Biochemist: The target is the VRR-NUC domain from Eubacteriales, and the binder is a 93-residue minibinder.
Target sequence: MDRYTSNKNKEGYTDLTACKGIKRADKGNPVKPKTTEADEQKALIQWAKFQEKKYSELKMLMHVPNEGKRSPRYGAELKRLGLQAGFPDLALFVPRNGKAALFIEMKVGRNKCTDNQKKWIRNLLEQGYEVKVCYSCEEAIQVIKKYLNI
Starting binder sequence: MKALELFKKMQDRFPVSPASKRKTEQLEGILKSAEKSVGKNPEIAKPLYLIMLKFIKGFEAELKKHASKNPEFSKFFEEFLKEIKKEIKKLEK

Folding the sequences together gives this model.
């Protein structure tokens, strides 16, 4: 079984499509199975791929490459230009509501943004982008739907 | 812009697998958005070009493999990088 949730229950099928509903981070205690930030990001991308036939804008939701192998040629240039660690993990490159794009930093549990992440969030907001910190795939879906008015 | 033209030429001349097609369409979208912003809102355009460089770095291993098989691709790719860096430099002021 290669689905997001592959348990066999009495209903014969459990369609937990991209993610489950969970309480917002202000509750402090998640009620869903424990997941990583990467798991939540993967679920969000899978949701977007599934929904993109209905909402073509979702094709523009991307995982931003972070901290891949450094090339001496481009590593020094990216550092000089300030594009360092802490850049948001997800981006939706669709202009809406006077913003050029939406960036999403995915967190799980009580994890906080690092100082580098906070710096990038501030800089992107100043540059006319929308930036949201989300604590689950479900929260990110709601943020994206509101941003796209879908 | 010359960077978007080079990107499109690379796509036409050097076909990508179906699995990579979505990603290249996404990168084209970023580049179109950057190009649209240059004359209207340069403060938005610069971050878009920087993000493009970040995506290129994420593809570096694949690009090097393709370039080693295809000197023409390597030429287009180097020119493309030069044009992106040129745009960033113009916007740094």
């Amino acid at each position: 079984m290669d689905r997001y949730t592959s348990n066999k229950n009495k209903e014969g099928y459990t369609d937990l499509t991209a993610c489950k509903g969970i309480k917002r981070a202000d509750k402090g205690n998640p009620v869903k199975p424990k997941t990583t930030e990467a798991d939540e990001q993967k679920a969000l991308i899978q949701w977007a791929k599934f929904q993109e036939k209905k909402y073509s804008e979702l094709k523009m939701l991307m995982h931003v490459p972070n901290e891949g192998k450094r090339s001496p040629r481009y590593g020094a240039e990216l550092k000089r230009l300030g594009l360092q660690a802490g850049f948001p993990d997800l981006a939706l490159f669709v202009p809406r509501n006077g913003k050029a794009a939406l960036f999403i930093e995915m967190k799980v549990g009580r994890n906080k943004c690092t100082d580098n992440q906070k710096k990038w969030i501030r800089n992107l907001l100043e540059q006319g982008y929308e930036v949201k910190v989300c604590y689950s795939c479900e929260e990110a879906i709601q943020v994206i739907k509101k941003y796209l008015n879908i | 812009m010359k960077a978007l033209e080079l990107f499109k030429k690379m796509q036409d001349r050097f076909p990508v697998s179906p699995a990579s097609k979505r990603k290249t369409e996404q990168l084209e979208g970023i580049l179109k958005s950057a190009e649209k912003s240059v004359g209207k809102n340069p403060e938005i355009a610069k971050p878009l070009y920087l993000i493009m460089l970040k995506f290129i770095k994420g593809f570096e291993a694949e690009l090097k493999k393709h370039a080693s098989k295809n000197p023409e691709f390597s030429k287009f790719f180097e020119e493309f990088l030069k044009e992106i860096k040129k745009e960033i430099k113009k916007l740094e002021k």
Every pose and every verdict on binding here is computed from predicted structures; nothing has been measured.

Biochemist: The first variant is S33N/L81E. S33 is on the binder's helix 2 and L81 on its helix 4. The prediction doesn't settle on a pose for the starting design, so I can't say what either residue touches. Could you give me your best estimate of whether the pair strengthens, weakens or preserves binding?

Structural biologist: Strengthens, by this estimate, and by a wide margin, so both changes carry forward. N33 now hydrogen-bonds to the backbone of the target's A100, while E81 only grazes the target's Y74. Asparagine offers more hydrogen-bonding groups than serine, which may help, but the two changes come together and neither can claim the gain.

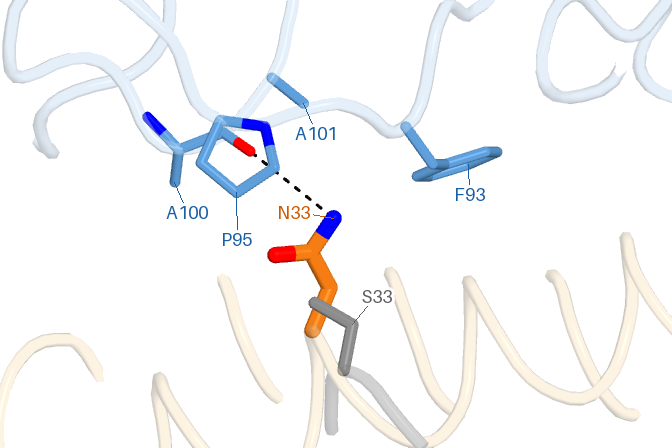
Close-up of S33N, with the old side chain in gray, the new one in orange and the target's F93, P95, A100 and A101 in blue. Each close-up shows one of several predicted models, with close polar atoms joined by dashes; the text follows the consensus of the predictions, so the two can differ.

Biochemist: Next, L50V on helix 3. In the incumbent, L50 lies against the target's L81, G82 and L83. Is this a worse binder than the incumbent?

Structural biologist: Yes, it is predicted to bind worse, so L50 stays. V50 still meets the target's L81 and L83 but no longer G82. Nearby, the binder's L53 loses a backbone hydrogen bond to the target's Y74 and its contact with L78, and the binder's K54 leaves V64. Valine is the smaller side chain, so it probably fills this greasy patch less well.

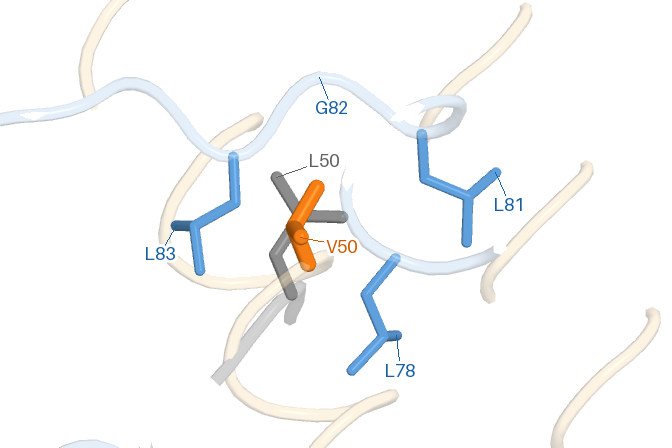
Close-up of L50V beside the target's L78, L81, G82 and L83.

Biochemist: Two residues back on helix 3 is L48, which rests on the target's F93. With respect to the target, does the L48D variant bind more tightly than the incumbent?

Structural biologist: No; predicted binding is far weaker, and L48 is kept. The model no longer gives a pose we can trust, so there are no new contacts to read. The likely reason is that aspartate puts a negative charge where a greasy leucine had met an aromatic ring.

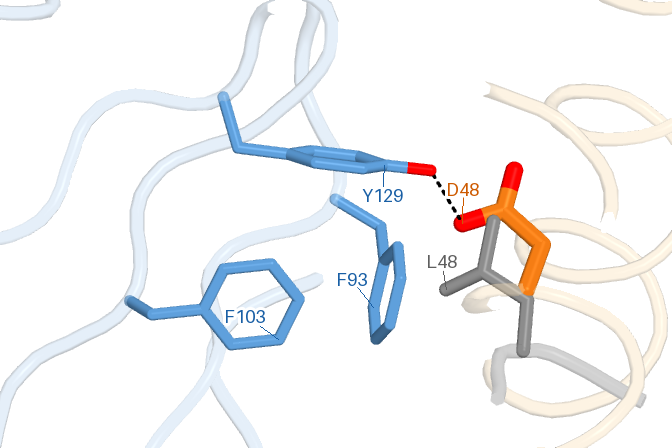
Close-up of L48D near the target's F93, F103 and Y129.

Biochemist: Then F55I, further along helix 3. F55 covers the target's M62, H63 and P65. How do you rate the change as a modification to binding?

Structural biologist: Harmful, most likely, though not on the scale of L48D. F55 stays. Again the pose is too uncertain to list contacts for I55. Isoleucine is still greasy, so polarity isn't the problem; it is shorter than phenylalanine and may not reach as much of the surface.

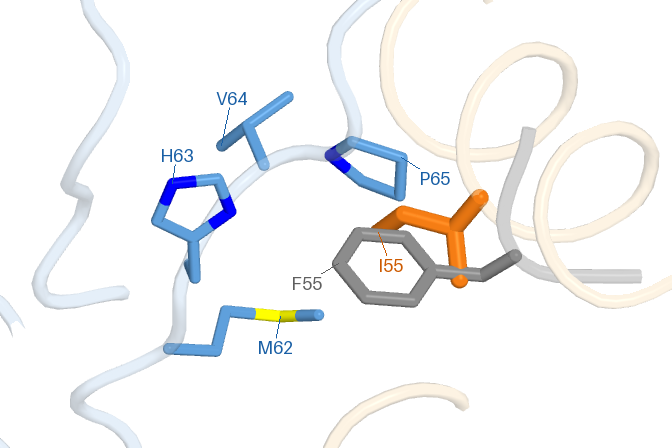
Close-up of F55I with the target's M62, H63, V64 and P65.

Biochemist: P47 is also on helix 3, against the target's W120. Does P47A strengthen, weaken or preserve binding?

Structural biologist: Strengthens, by this estimate, and A47 joins the incumbent. A47 touches the target's F87 as well as W120. On helix 2, the binder's Q26 now reaches M60, and N33 reaches F93 and hydrogen-bonds to Y129. There are losses too: L50 leaves G82, L53 gives up its backbone hydrogen bond to Y74, and K54 leaves V64. Alanine is generally easier on a helix than proline, which may let the binder settle better.

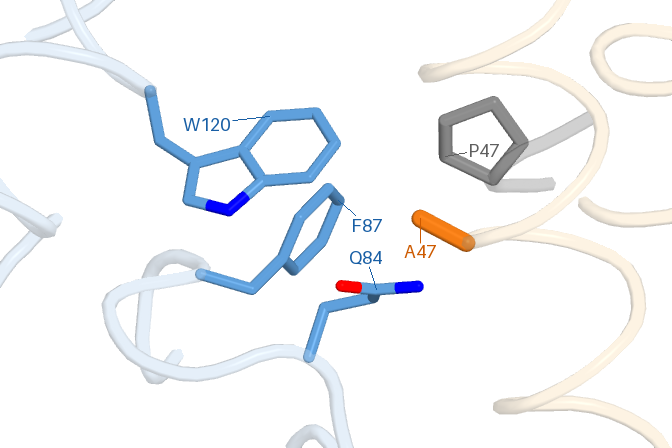
Close-up of P47A beside the target's Q84, F87 and W120.

Biochemist: Now R22K/A47P, which puts the proline back and also changes helix 2. R22 forms a salt bridge with the target's E52 and lies along K49 and K59. A47 touches F87 and W120. Is this a worse binder than the incumbent?

Structural biologist: Yes, it is predicted to bind far worse, and neither change is kept. No dependable pose comes back. Restoring P47 should only undo the previous gain, and this drop looks larger, so R22K probably contributes. Lysine keeps the positive charge but lacks arginine's broad, flat end group. That remains an inference, since R22K isn't tested alone.

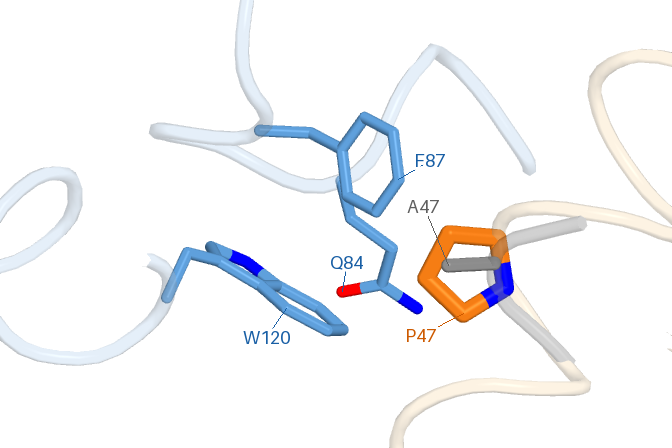
Close-up of A47P, the variant laid onto the earlier design's pose, with the target's Q84, F87 and W120.

Biochemist: The next variant is A47L/L48A/E60Y, all on helix 3. A47 sits on the target's F87 and W120, L48 on F93, and E60 makes only slight contact with R73. Does it bind more tightly than the incumbent?

Structural biologist: No; predicted binding is far weaker, and all three changes are dropped. L47 actually gains contacts, reaching the target's F87, W120, L124 and Y129. A48 keeps only a faint touch on F93 and Y129, and Y60 a faint one on Y74. Elsewhere, the binder's N41 loses its hydrogen bond to N123, and Q26 loses M60. Giving up leucine's bulk over F93 fits the poor result of L48D, but three changes together can't be untangled.

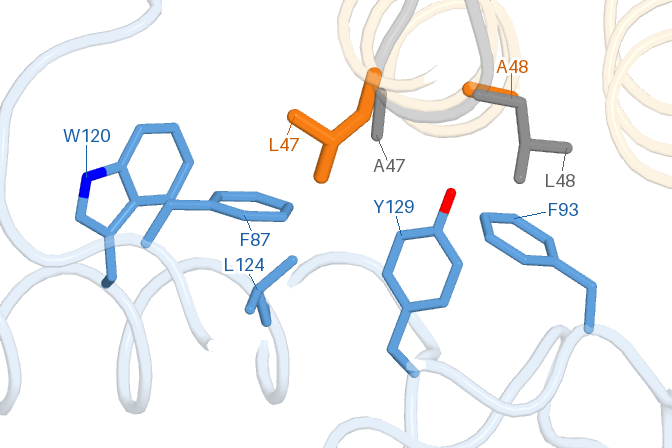
Close-up of A47L and L48A, the old binder laid onto the new pose, with the target's F87, F93, W120, L124 and Y129.

Biochemist: R22K returns in R22K/L50E/I88L. R22 still bridges to the target's E52 and lies along K49 and K59. L50 rests on L81 and Q84, and I88, on helix 4, lightly touches L81. How do you rate the set?

Structural biologist: Harmful, most likely, and severely so. The incumbent is unchanged. There is no reliable pose to compare. One plausible culprit is L50E, which brings a negative charge to a spot beside the target's greasy L81. R22K may add to the damage, but nothing here separates the three.

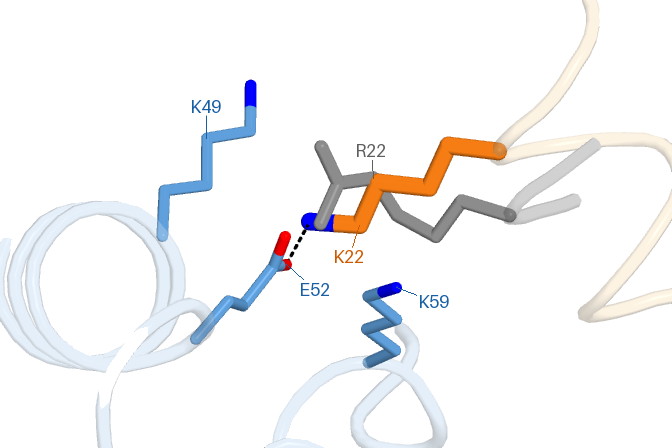
Close-up of R22K with the target's K49, E52 and K59.

Biochemist: E81F, on helix 4, is a single change. E81 has no steady contact with the target in the incumbent. Does the variant strengthen, weaken or preserve binding?

Structural biologist: Weakens, by this estimate, and by a lot, so E81 stays. The pose is lost, and since E81 touches nothing steadily, the contacts don't explain the result. I would only note that the starting design has a greasy leucine here, and replacing it is part of the first gain.

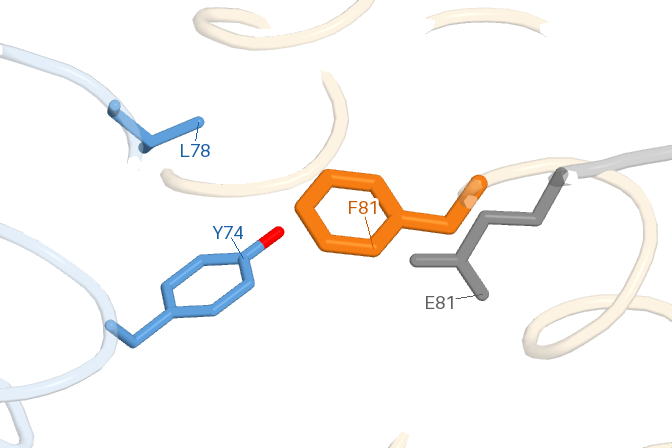
Close-up of E81F near the target's Y74 and L78.

Biochemist: L50V comes round again, but the incumbent now has A47 where it had P47 before. L50 currently meets the target's L81 and Q84. Is the variant a worse binder than the incumbent?

Structural biologist: No, this time it is predicted to bind better, and V50 carries forward. The contacts don't show why: V50 keeps the target's L81 and loses Q84. The same change scored worse beside P47, so its value seems to depend on its surroundings. A smaller side chain may suit the helix better once residue 47 is alanine, but that is a guess.

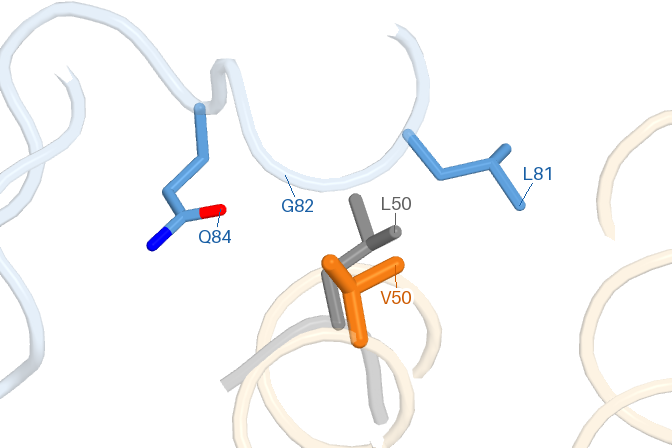
Close-up of L50V with the target's L81, G82 and Q84.

Biochemist: At the start of helix 3, E43 makes slight contact with the target's W120 and N123. Does E43A bind more tightly than the incumbent?

Structural biologist: No, predicted binding is essentially unchanged, and the incumbent keeps E43. A43 has the same slight contact with the same two residues. In this pose the glutamate's charge has no partner on the target, so there is probably little to lose.

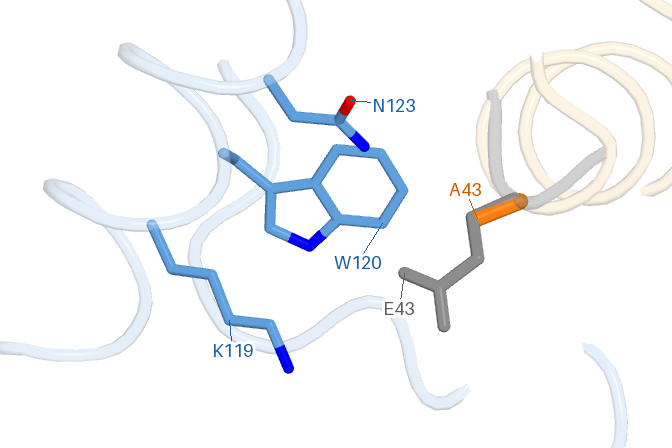
Close-up of E43A beside the target's K119, W120 and N123.

Biochemist: Next is S37M/E81Q/K89R. S37, on helix 2, lightly touches the target's Q127 and Y129. On helix 4, E81 now lies against Y74 and hydrogen-bonds to it, while K89 touches nothing steadily. How do you rate the trio?

Structural biologist: Beneficial, most likely, and all three changes are carried forward. M37 now sits firmly against the target's Q127 and Y129. R89 forms a salt bridge with E77, although it also lies near the like-charged R80. Q81 has no steady contact. The binder's A47 also reaches Q84, I51 reaches P65, and K54 hydrogen-bonds to the backbone of E67, while I44 leaves Y129. Methionine's longer, greasier side chain may explain part of the gain, but the trio isn't split.

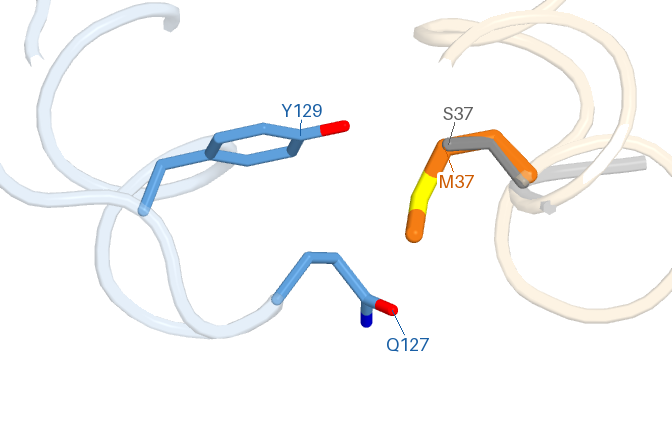
Close-up of S37M with the target's Q127 and Y129.

Biochemist: On helix 2, Q26 hydrogen-bonds to the backbone of the target's K59 and L61 and lies against M60 and M62. Does Q26F strengthen, weaken or preserve binding?

Structural biologist: Weakens, by this estimate, and heavily, so Q26 stays. F26 finds greasy company in the target's M60 and V94 and also touches E57. However, a phenylalanine side chain can't make glutamine's hydrogen bonds, which is the likely cost. The binder's I30 also leaves M62, and E43 loses a hydrogen bond to N123.

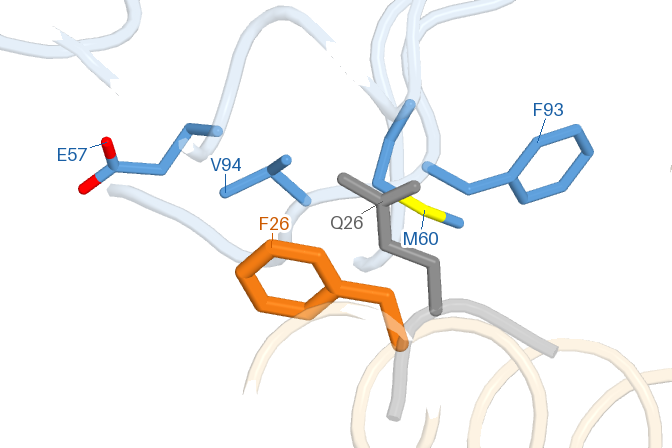
Close-up of Q26F, the old binder laid onto the new pose, with the target's E57, M60, F93 and V94.

Biochemist: F55M/R89K/E92M changes one residue on helix 3 and two on helix 4. F55 covers the target's M62 and P65, R89 bridges to E77, and E92 bridges to R80. Is this a worse binder than the incumbent?

Structural biologist: No, it is predicted to bind about the same, so the incumbent stands. M55 holds the same two target residues, K89 touches nothing steadily, and M92 swaps its salt bridge for the greasy L81. Methionine is long and flexible, which may be why it covers this spot when isoleucine scores worse. With three changes at once, though, a loss in one place could be hidden by a gain in another.

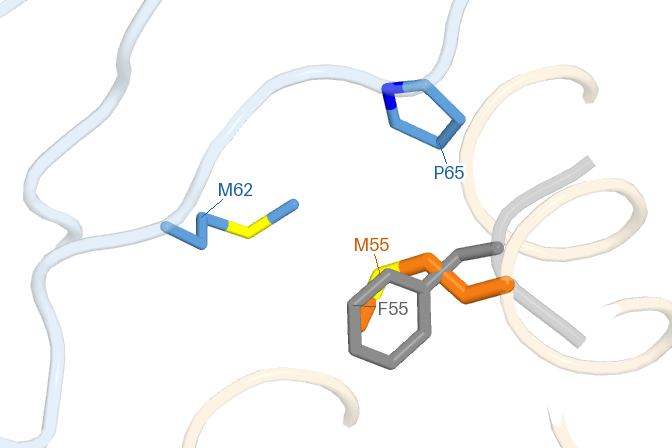
Close-up of F55M beside the target's M62 and P65.

Biochemist: I44V trims a helix 3 residue that touches the target's N123, L124 and Q127. Does it bind more tightly than the incumbent?

Structural biologist: No, predicted binding is essentially unchanged, and I44 stays. V44 keeps only L124, while the binder's V50 picks up Q84. Valine is still greasy, so the contact with L124 may be the part that matters.

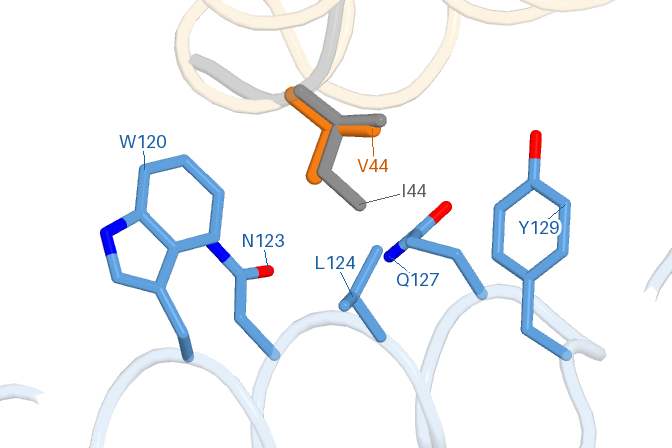
Close-up of I44V with the target's W120, N123, L124, Q127 and Y129.

Biochemist: R22Q/E25D/E43K alters three charged residues. R22 bridges to the target's E52 and lies along K59, and E25 bridges to K59. E43, in the current pose, bridges to K119, hydrogen-bonds to N123 and covers W120. How do you rate it?

Structural biologist: Harmful, most likely, and strongly so; none of it is kept. All three salt bridges vanish. Q22 still touches K59, D25 only brushes M60, and K43 only brushes W120 and N123. The lost charge pairing is the probable cause, and K43 also brings a positive charge towards the target's K119. Which change costs most is unknown.

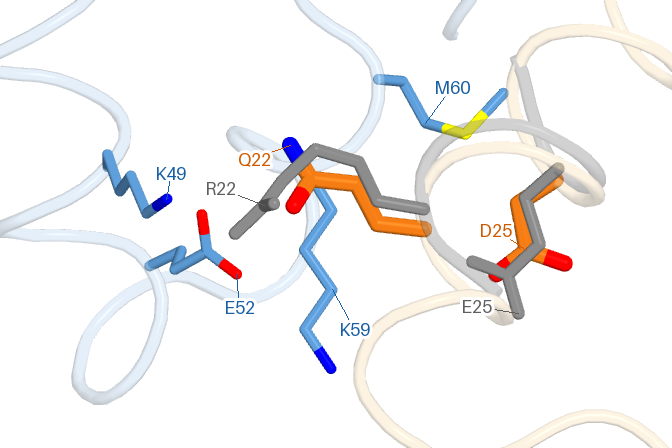
Close-up of R22Q and E25D with the target's K49, E52, K59 and M60.

Biochemist: K69E reverses a charge near the end of helix 3, where K69 has no steady contact with the target. Does it strengthen, weaken or preserve binding?

Structural biologist: Preserves it, by this estimate, and K69 stays. E69 has no steady contact either. A residue this far from the target has little direct say in binding.

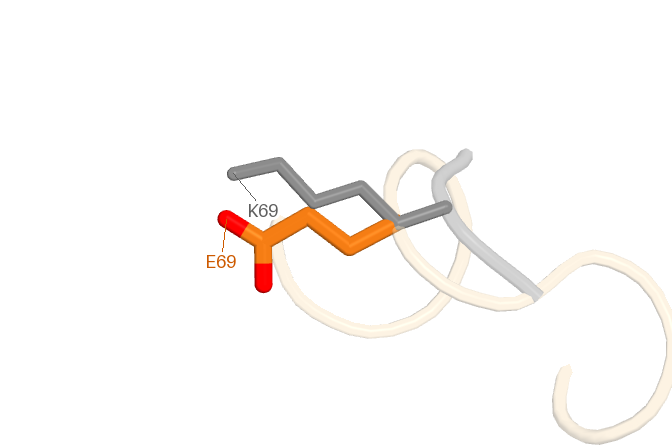
Close-up of K69E, where no target residue is close enough to be drawn.

Biochemist: K57, on helix 3, hydrogen-bonds to the backbone of the target's R73 and lies against R73 and Y74. Is the K57A variant a worse binder than the incumbent?

Structural biologist: No, it is predicted to bind about the same, and K57 is retained. A57 still touches Y74, and the binder's L53 and I56 now touch it too. K54 loses its hydrogen bonds to the backbone of E67 and G82. The new greasy contacts may make up for the lost polar ones.

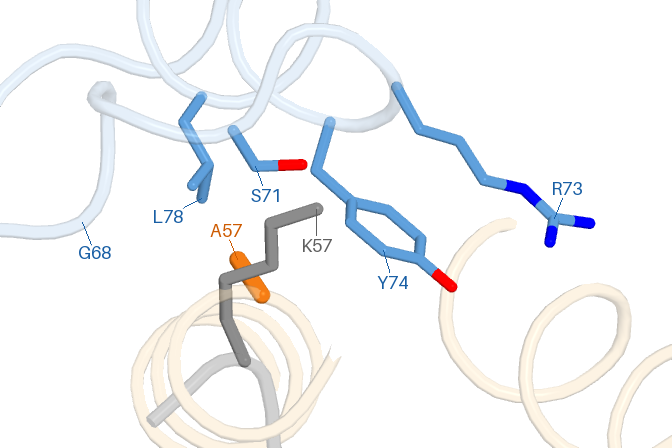
Close-up of K57A with the target's G68, S71, R73, Y74 and L78.

Biochemist: Which design stands as the overall best?

Structural biologist: The S37M/E81Q/K89R variant, which also carries S33N, P47A and L50V. It is predicted to bind far better than the starting design, and its modelled interface is confident.
Final binder sequence: MKALELFKKMQDRFPVSPASKRKTEQLEGILKNAEKMVGKNPEIAKALYVIMLKFIKGFEAELKKHASKNPEFSKFFEEFQKEIKKEIRKLEK

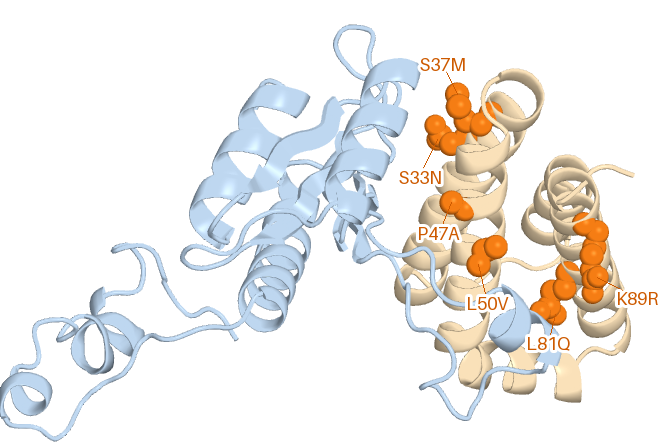
The whole final complex, target in pale blue and binder in pale orange, with the side chains that differ from the start shown as orange spheres.

Biochemist: So what does this target want from a binder?

Structural biologist: The predictions favor a greasy helix 3 flanked by well-placed polar and charged residues. Position 48 needs a large greasy side chain over the target's F93; aspartate there is heavily penalized, and alanine appears only in a failed set. Position 55 needs length as well as grease to cover M62 and P65: phenylalanine serves, isoleucine scores worse, and methionine is tolerated within a neutral set. Position 47 favors a small alanine near F87 and W120 over proline. Position 50 favors valine, but only once 47 is alanine.

Biochemist: And helix 2?

Structural biologist: Keep glutamine at 26, where it can hydrogen-bond to the backbone of the target's K59 and L61; phenylalanine is a poor swap. Keep arginine at 22, facing E52, and glutamate at 25, facing K59. Their replacements appear only in failed sets, so that advice is less certain. Methionine at 37 and asparagine at 33 both arrive in improved sets, without proof of their own share.

Biochemist: What should a designer avoid, and where is there freedom?

Structural biologist: Avoid acidic residues against the greasy patches, and avoid phenylalanine at 81, where polar residues fare better. At 43, alanine costs nothing when the glutamate has no charge partner, but lysine, near the target's K119, appears in a failed set. Positions 44, 57 and 69 each tolerate the one change tried. Above all, judge a change in its current surroundings: L50V is predicted to hurt beside P47 and to help beside A47.